The binder covers a largely hydrophobic surface of the nucleotidyltransferase AbiEii toxin from Rhodovulum imhoffii, part of a type IV toxin-antitoxin system. Helices supply much of this surface, with loops and charged side chains around it. The binder is a 75-residue miniprotein. All structures here are computer predictions, and every effect is calculated at the modelled interface rather than measured.

Target sequence: MGGYGTWNFRELLKDHDYHRGIPPRFLTEASFLVSETELGIAHFQDKKVQMKYRDFVDRLKAFVDYFGMHSSPERFGSVTLQSVIPASQFDEMNIAQHHQSEINEVNRLATEAWKALVPLISEIKDRIPEVFDEPIKGGWIRSPEE

Starting binder: SESRIVRVWAVDPSGRVPATAEMPLRSARVLARLLASPPERPVDVVSRSRDGELPRRYRVLGADDGIVVVVPEDD

Predicted complex (target, then binder):
């Protein structure tokens, strides 16, 4: 697994195997986004984008609810990870069946959230109006030296 | 501060947008990390002057090939 500061939030939904834990802050922050969206505080103004955003958040909610219920913060060496398998029971080669079942469900729910994120990103990219004085080039808009 | 409601724009690298959202800044940071990647250094952009409005500064919360997520930086 990568170092704590190298975790990519999209990768945690797209490709992570929840046999291994994740930074606890992702669960906390994702849960907060879900809550604020359910309360109507966080929303997109465009109806098509909002529909896809809400579908994504509904899938993210299923992931955070299940993973939250079936995991705990656990110490693995020098790092704390939110993990389905308690650190005292962790064995790379021998996974208890109930943990494997939970890991499979977390993996599935993460993948479902990722699948819903893709059309949201696509809808955002399909928009055409101008917001800034000049095009954003290479992902960055202005150098401080300009 | 992190609970402050902000307007969020997600833009493509050519500056075509908007997918405009409103949310607390802390949620905007989470969303930016889901839609894109945070910049290695703080990056600001200036909006185009349109419809008689003054240009505004924005902080980039995330950028990737194909999408940039920004929030207003106060005047």
């Amino acid at each position: 697994m990568g170092g704590y500061g190298t975790w990519n939030f999209r990768e945690l939904l797209k490709d992570h195997d929840y046999h291994r834990g994740i930074p606890p802050r992702f669960l906390t922050e994702a849960s907060f986004l879900v809550s604020e969206t359910e309360l109507g505080i966080a929303h997109f103004q465009d109806k098509k984008v909002q529909m896809k955003y809400r579908d994504f958040v509904d899938r993210l909610k299923a992931f955070v609810d299940y993973f939250g219920m079936h995991s705990s913060p656990e110490r693995f060496g020098s790092v704390t990870l939110q993990s389905v398998i308690p650190a005292s029971q962790f064995d790379e080669m021998n996974i208890a069946q109930h943990h494997q079942s939970e890991i499979n469900e977390v993996n599935r729910l993460a993948t479902e959230a990722w699948k819903a994120l893709v059309p949201l990103i696509s809808e955002i990219k399909d928009r055409i109006p101008e917001v800034f004085d000049e095009p954003i080039k290479g992902g960055w808009i202005r150098s401080p030296e300009e | 501060s992190e609970s402050r409601i902000v307007r969020v724009w997600a833009v493509d690298p050519s500056g075509r947008v908007p997918a405009t959202a409103e949310m607390p800044l802390r949620s905007a940071r989470v969303l930016a990390r889901l839609l894109a990647s945070p910049p290695e250094r703080p990056v600001d952009v200036v909006s185009r002057s349109r419809d008689g409005e003054l240009p505004r500064r924005y902080r980039v919360l995330g950028a990737d090939d194909g999408i940039v997520v920004v929030v207003p930086e106060d005047d």

At the outset, the binder's second strand forms backbone hydrogen bonds with target His43 and Gln45, while its helix lies against target Phe9, Leu33 and Phe56. Each mutant is compared with the parent, meaning the best design up to that point.

What happens when p.Arg16Gln and p.Ala19Arg are made together? The pair is predicted to impair binding, and the parent stays. Binder residue 16, in a loop, loses its contact with target Ile128. On the second strand, Ala19 nestles among target Phe44, Val49 and Ile124, whereas Arg19 reaches toward Ile128 and forms a salt bridge with Asp46, close to the target's like-charged Arg127. The binder also shifts. Trading hydrophobic packing for mixed electrostatics may be costly, but the two replacements cannot be judged separately.

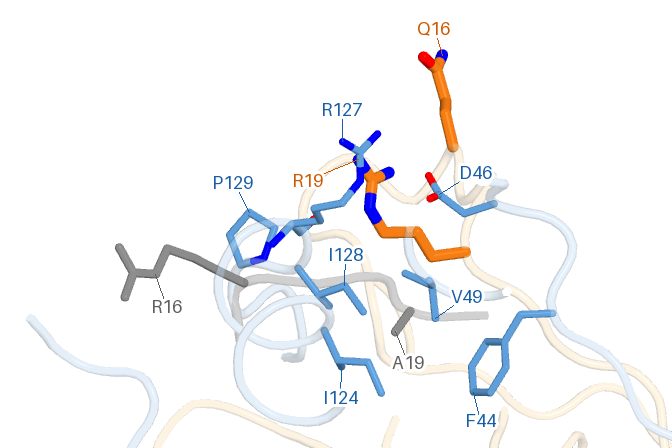
The p.Ala19Arg and p.Arg16Gln replacements, with old side chains in gray, new ones in orange and target residues, including Phe44, Asp46 and Arg127, in blue. Dashes in these pictures mark polar contacts in a single prediction; the text counts only contacts that most of the models share.

How does the binder's helix respond to p.Ser27Tyr? This mutant ranks far lower and is set aside. In the parent, Ser27 forms a hydrogen bond with target Glu36. With tyrosine, the calculation finds no reliable way to seat the binder, so no new contacts can be described. Tyrosine also has a hydroxyl, but carries it on a large ring that probably does not fit here.

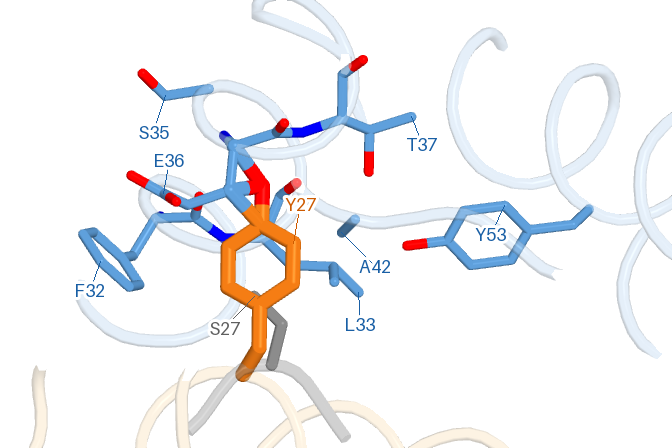
The p.Ser27Tyr replacement near target Phe32, Leu33 and Glu36.

What about combining p.Arg16Val with p.Leu34Phe? Together they are expected to enhance affinity, and this mutant becomes the parent. Leu34, on the binder's helix, rests against target Phe9 and Phe56. Phe34 keeps those partners and adds Leu13, Phe26, Leu33 and Leu60, a greasy pocket suited to an aromatic ring. Val16 gives up the arginine's contact with target Ile128 and only grazes Ile136. As the binder moves, its Arg26 switches salt-bridge partners from target Glu36 to Glu29. Fuller packing is an appealing explanation, though this comparison cannot divide the credit.

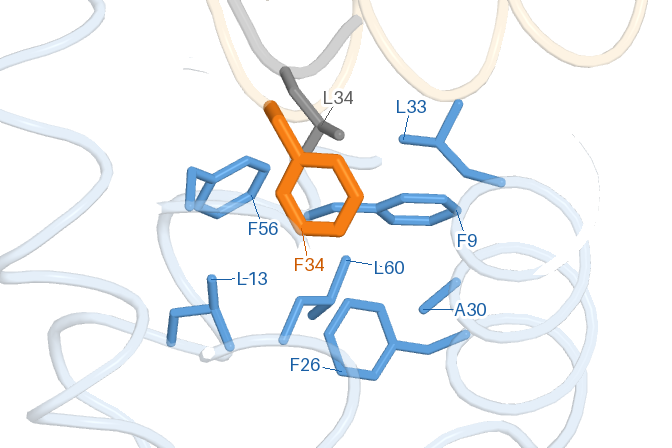
The p.Leu34Phe replacement among target Phe9, Leu13, Phe26, Leu33, Phe56 and Leu60.

Does p.Val70Leu, on the binder's fifth strand, make a difference? The calculation disfavors it, so valine is kept. Val70 has no consistent target partner, and the longer leucine merely brushes target Trp140. Meanwhile, the backbone of binder Leu35 loses a hydrogen bond to target Arg10. Valine generally suits strands better than leucine, so the cost may arise indirectly through the binder's own structure.

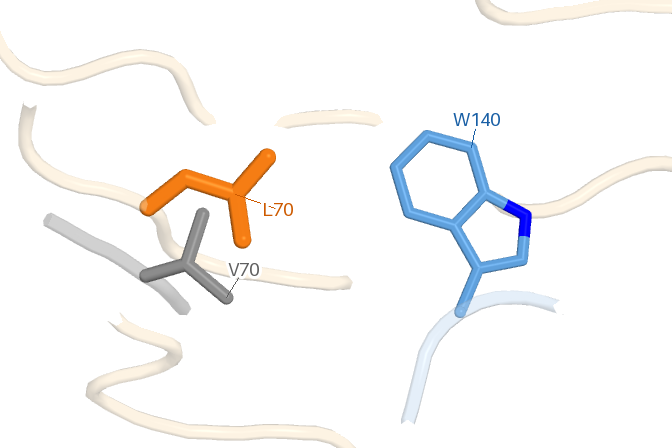
The p.Val70Leu replacement beside target Trp140.

What follows from putting a negative charge into a binder loop with p.Ser14Asp? Binding is predicted to improve, and Asp14 is carried forward. Ser14 makes no lasting contact, and the aspartate only skims target Pro135. Elsewhere, binder Ser27 loses its hydrogen bond to target Glu36, and binder Val30 and Arg33 lose contacts with target Phe9. These changes do not explain the gain.

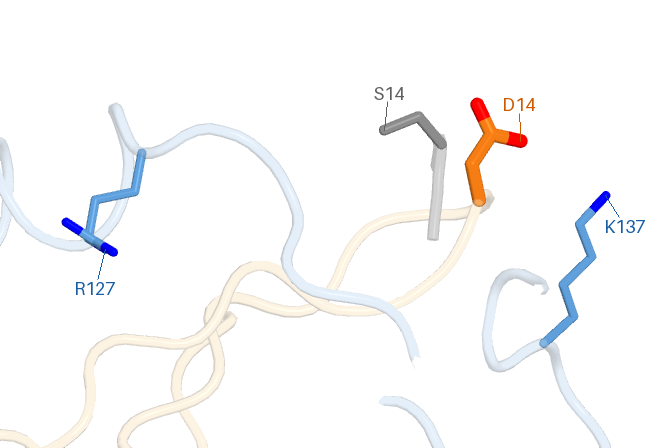
The p.Ser14Asp replacement with target Arg127 and Lys137.

How does p.Ser27Tyr fare in this new parent? It again ranks far lower and is dropped. Ser27 now lies only lightly against target Phe32, Leu33 and Glu36, yet tyrosine once more leaves the binder without a dependable placement. Since the serine's hydrogen bond is already absent, bulk is the likelier problem. A residue that hardly engages the target may still have little room to grow.

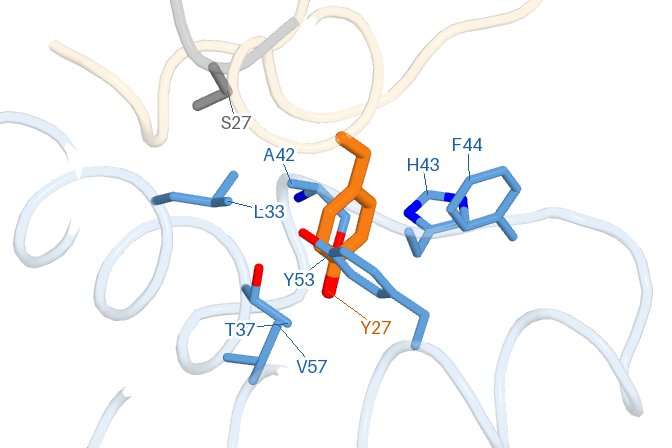
The p.Ser27Tyr mutant laid onto the earlier design's pose, near target Leu33, Ala42, Phe44 and Tyr53.

What does p.Leu35Lys do at the end of the binder's helix? It is expected to reduce affinity sharply, and leucine remains. Leu35 sits against target Leu120 and Ile124, while the lysine mutant yields no trustworthy arrangement of the complex. Lysine has a hydrocarbon stem, but its charged tip needs water or a polar partner, which these aliphatic neighbours presumably deny it.

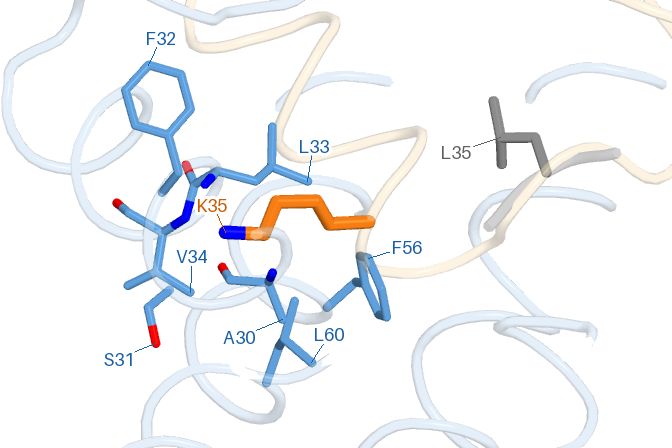
The p.Leu35Lys mutant laid onto the earlier design's pose, with target Leu33, Phe56 and Leu60.

And the adjacent loop position, with p.Ala36Tyr? The calculation strongly disfavors this mutant, leaving the parent unchanged. Like alanine, tyrosine makes only glancing contact with target Arg10. The binder shifts, bringing its Phe34 against target Leu117 but separating its Val8 from target Phe44 and Ile124, and its Ala10 from target Lys125. The ring seems to disturb the fit without finding a useful partner of its own.

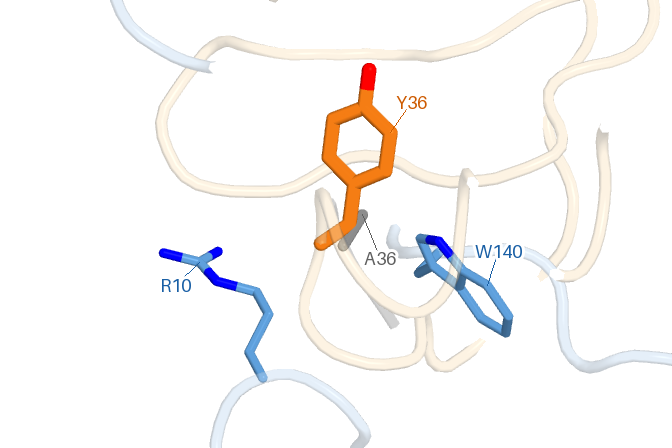
The p.Ala36Tyr replacement with target Arg10 and Trp140.

What comes of enlarging two side chains through p.Ala10Val and p.Ile67Tyr? The result ranks much lower, and neither is retained. On the binder's first strand, residue 10 moves from target Lys125 to Ile124. In a loop, Tyr67 keeps isoleucine's contact with Lys125 and adds target Ile121. However, the binder is displaced, its Val8 leaving target Phe44 and Ile124, and its Val17 leaving target Arg127. Crowding against this target helix is plausible, with either replacement or both responsible.

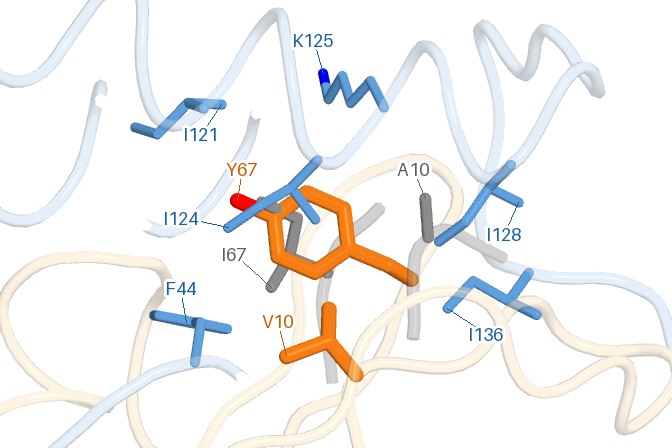
The p.Ile67Tyr and p.Ala10Val replacements near target Ile121, Ile124 and Lys125.

Where does p.Ala21Met, on the second strand, lead? It is predicted to impair binding, so alanine stays. Both side chains lie against target Phe44, and methionine's extra length finds no new partner. The binder repositions, its Val17 losing target Arg127 and Pro129, and its Pro18 losing a backbone hydrogen bond to Arg127. A small side chain probably lets this strand lie close to the target.

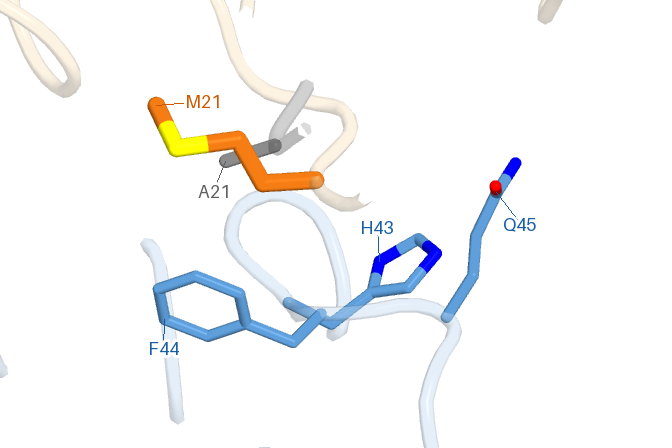
The p.Ala21Met replacement beside target His43, Phe44 and Gln45.

What is the effect of p.Pro18Arg, earlier in the same strand? The calculation favors it, making this mutant the parent. Pro18 touches target Glu130 and hydrogen-bonds through its backbone to target Arg127. Arg18 keeps that bond, adds one from its side chain to the backbone of Arg127, and rests on target Ile124 instead of Glu130. Arginine's long stem and hydrogen-bonding tip appear to suit this boundary between helix and loop. In the adjusted pose, binder Ala19 gains target Val49 and binder Phe34 gains target Leu117, although binder Val8 and Ala10 lose contacts.

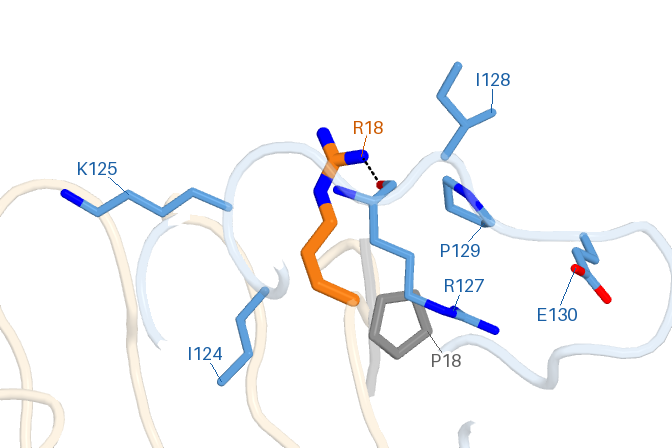
The p.Pro18Arg replacement with target Ile124, Arg127 and Glu130.

How does p.Ile67Met compare? Predicted binding is essentially unchanged, and the parent is kept. Methionine preserves isoleucine's contacts with target Ile124 and Lys125 and also reaches Ile121. Elsewhere, binder Ala19 loses target Val49, and binder Arg33 approaches the like-charged target Arg25. Gains and losses may cancel, but a flexible hydrophobic residue seems acceptable here.

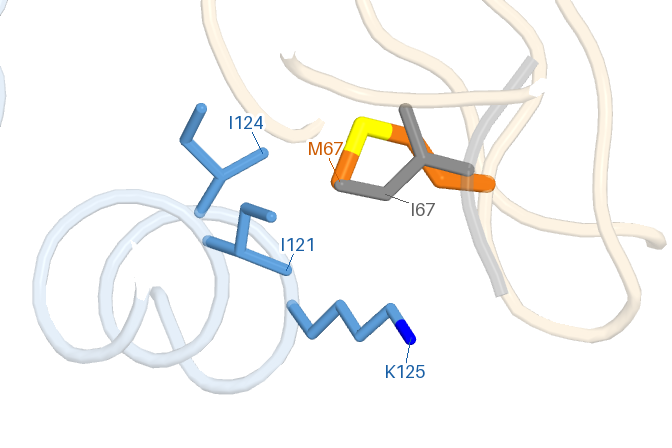
The p.Ile67Met replacement against target Ile121, Ile124 and Lys125.

What changes with p.Pro13Leu in the binder's loop? This mutant ranks about level with the parent and is not adopted. Pro13 has no regular target contact, and leucine just reaches target Trp140. Binder Val11 gains target Ile136 and binder Ser27 regains its bond to target Glu36, while binder Arg33 nears target Arg25. Position 13 may be too peripheral for added hydrophobicity to matter.

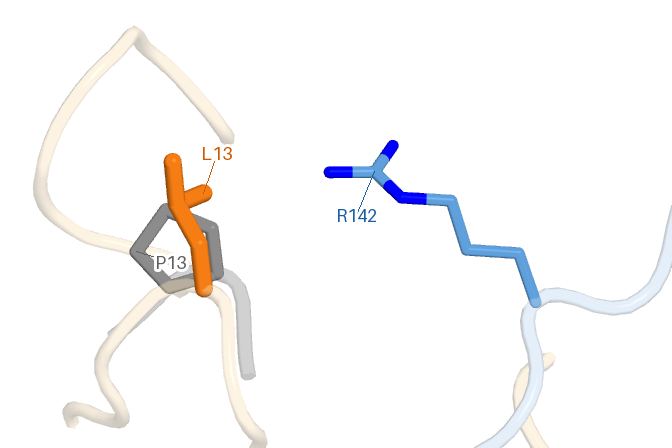
The p.Pro13Leu replacement with target Arg142.

What happens if p.Phe34Leu restores the original helix residue? Expected affinity hardly changes, and Phe34 stays. Leucine keeps target Phe56 and Leu117 but gives up Phe9, Leu13, Phe26, Leu33 and Leu60, while binder Ser27 recovers its hydrogen bond to target Glu36. The ring's broader packing therefore brings no clear advantage in this parent, a reason not to credit it alone for the earlier gain alongside p.Arg16Val.

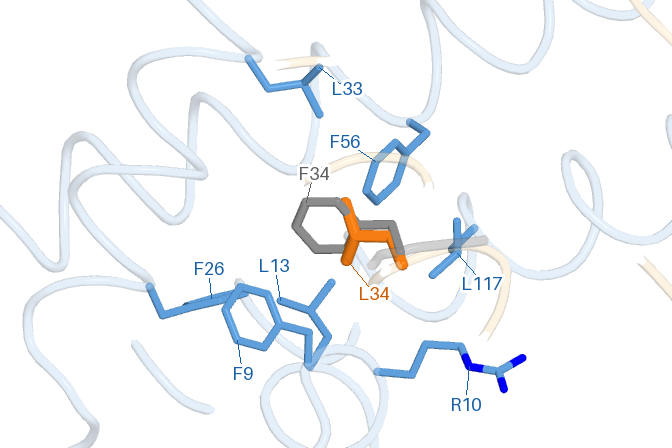
The p.Phe34Leu replacement among target Phe9, Leu33, Phe56 and Leu117.

How do p.Arg18Glu and p.Arg50Lys act together? They are predicted to impair binding greatly, and both arginines are retained. Glu18 touches target Pro129 but loses the packing on Ile124 and both kinds of hydrogen bond to Arg127. Binder residue 50, in a loop, stays clear of the target in either form. The pose shifts, and binder Ala19 leaves target Val49. Position 18 is the likelier cause, since glutamate cannot donate hydrogen bonds as arginine does, though it is not tested alone.

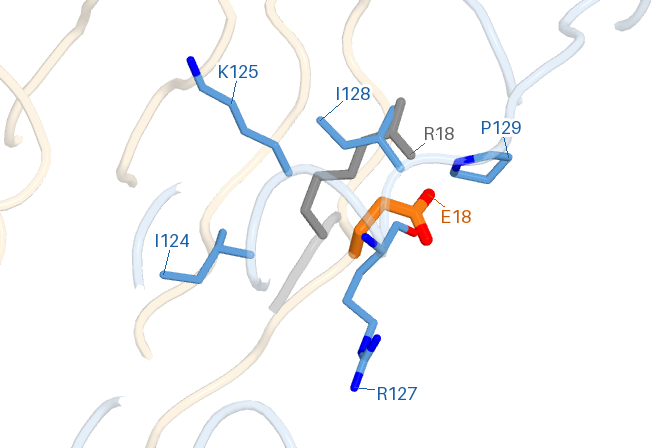
The p.Arg18Glu replacement near target Ile124, Arg127 and Pro129.

What does removing a large ring from the first strand with p.Trp9Ser do? The calculation is indifferent, so the parent stands. Tryptophan and serine both make only marginal contact with target Ile136, which binder Ser47 now touches as well. The ring apparently adds little at the interface, whatever it may do for the binder's fold.

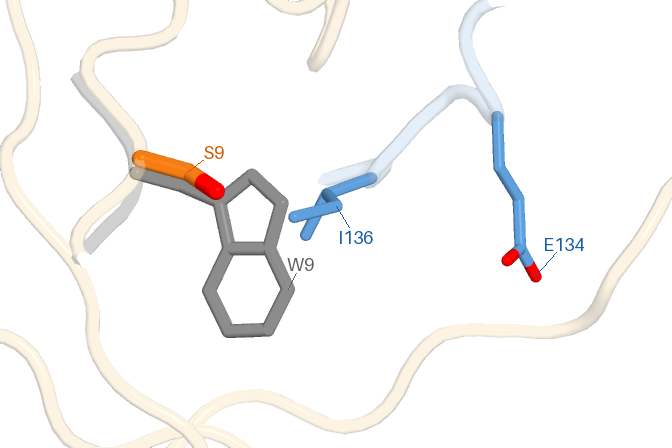
The p.Trp9Ser replacement with target Glu134 and Ile136.

The best design overall carries p.Ser14Asp, p.Arg16Val, p.Pro18Arg and p.Leu34Phe. It ranks far higher than the starting binder, and its interface is predicted with confidence.

Final binder: SESRIVRVWAVDPDGVVRATAEMPLRSARVLARFLASPPERPVDVVSRSRDGELPRRYRVLGADDGIVVVVPEDD

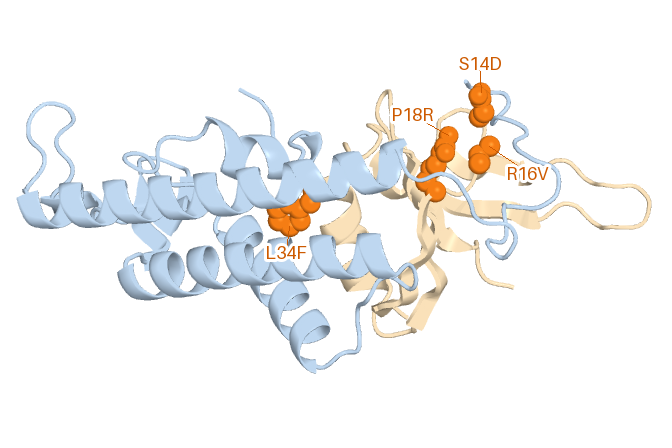
The whole final complex, with the target in pale blue, the binder in pale orange and side chains that differ from the start as orange spheres.

For this target, the predictions favor a strand hydrogen-bonded to target His43 and Gln45, with small side chains at binder positions 19 and 21 against target Phe44. They favor arginine at 18, lying on target Ile124 and bonding to the backbone of Arg127. The binder's helix should present hydrophobic residues: valine at 30, leucine at 31, phenylalanine or leucine at 34 facing target Phe56 and Leu117, and leucine at 35 against target Leu120 and Ile124. Isoleucine or methionine suits binder position 67, and binder Asp64 keeps a salt bridge with target Arg10. Aspartate at 14 is favored for unclear reasons, and valine at 16 only as part of a pair.

The calculations argue most strongly against tyrosine at binder positions 27 or 36, lysine at 35, and the combinations of Val10 with Tyr67 and Glu18 with Lys50. They also disfavor Met21, Leu70 and Gln16 with Arg19. Extra bulk tends to be favored only where it finds a partner without spoiling the fit of the strand and helix.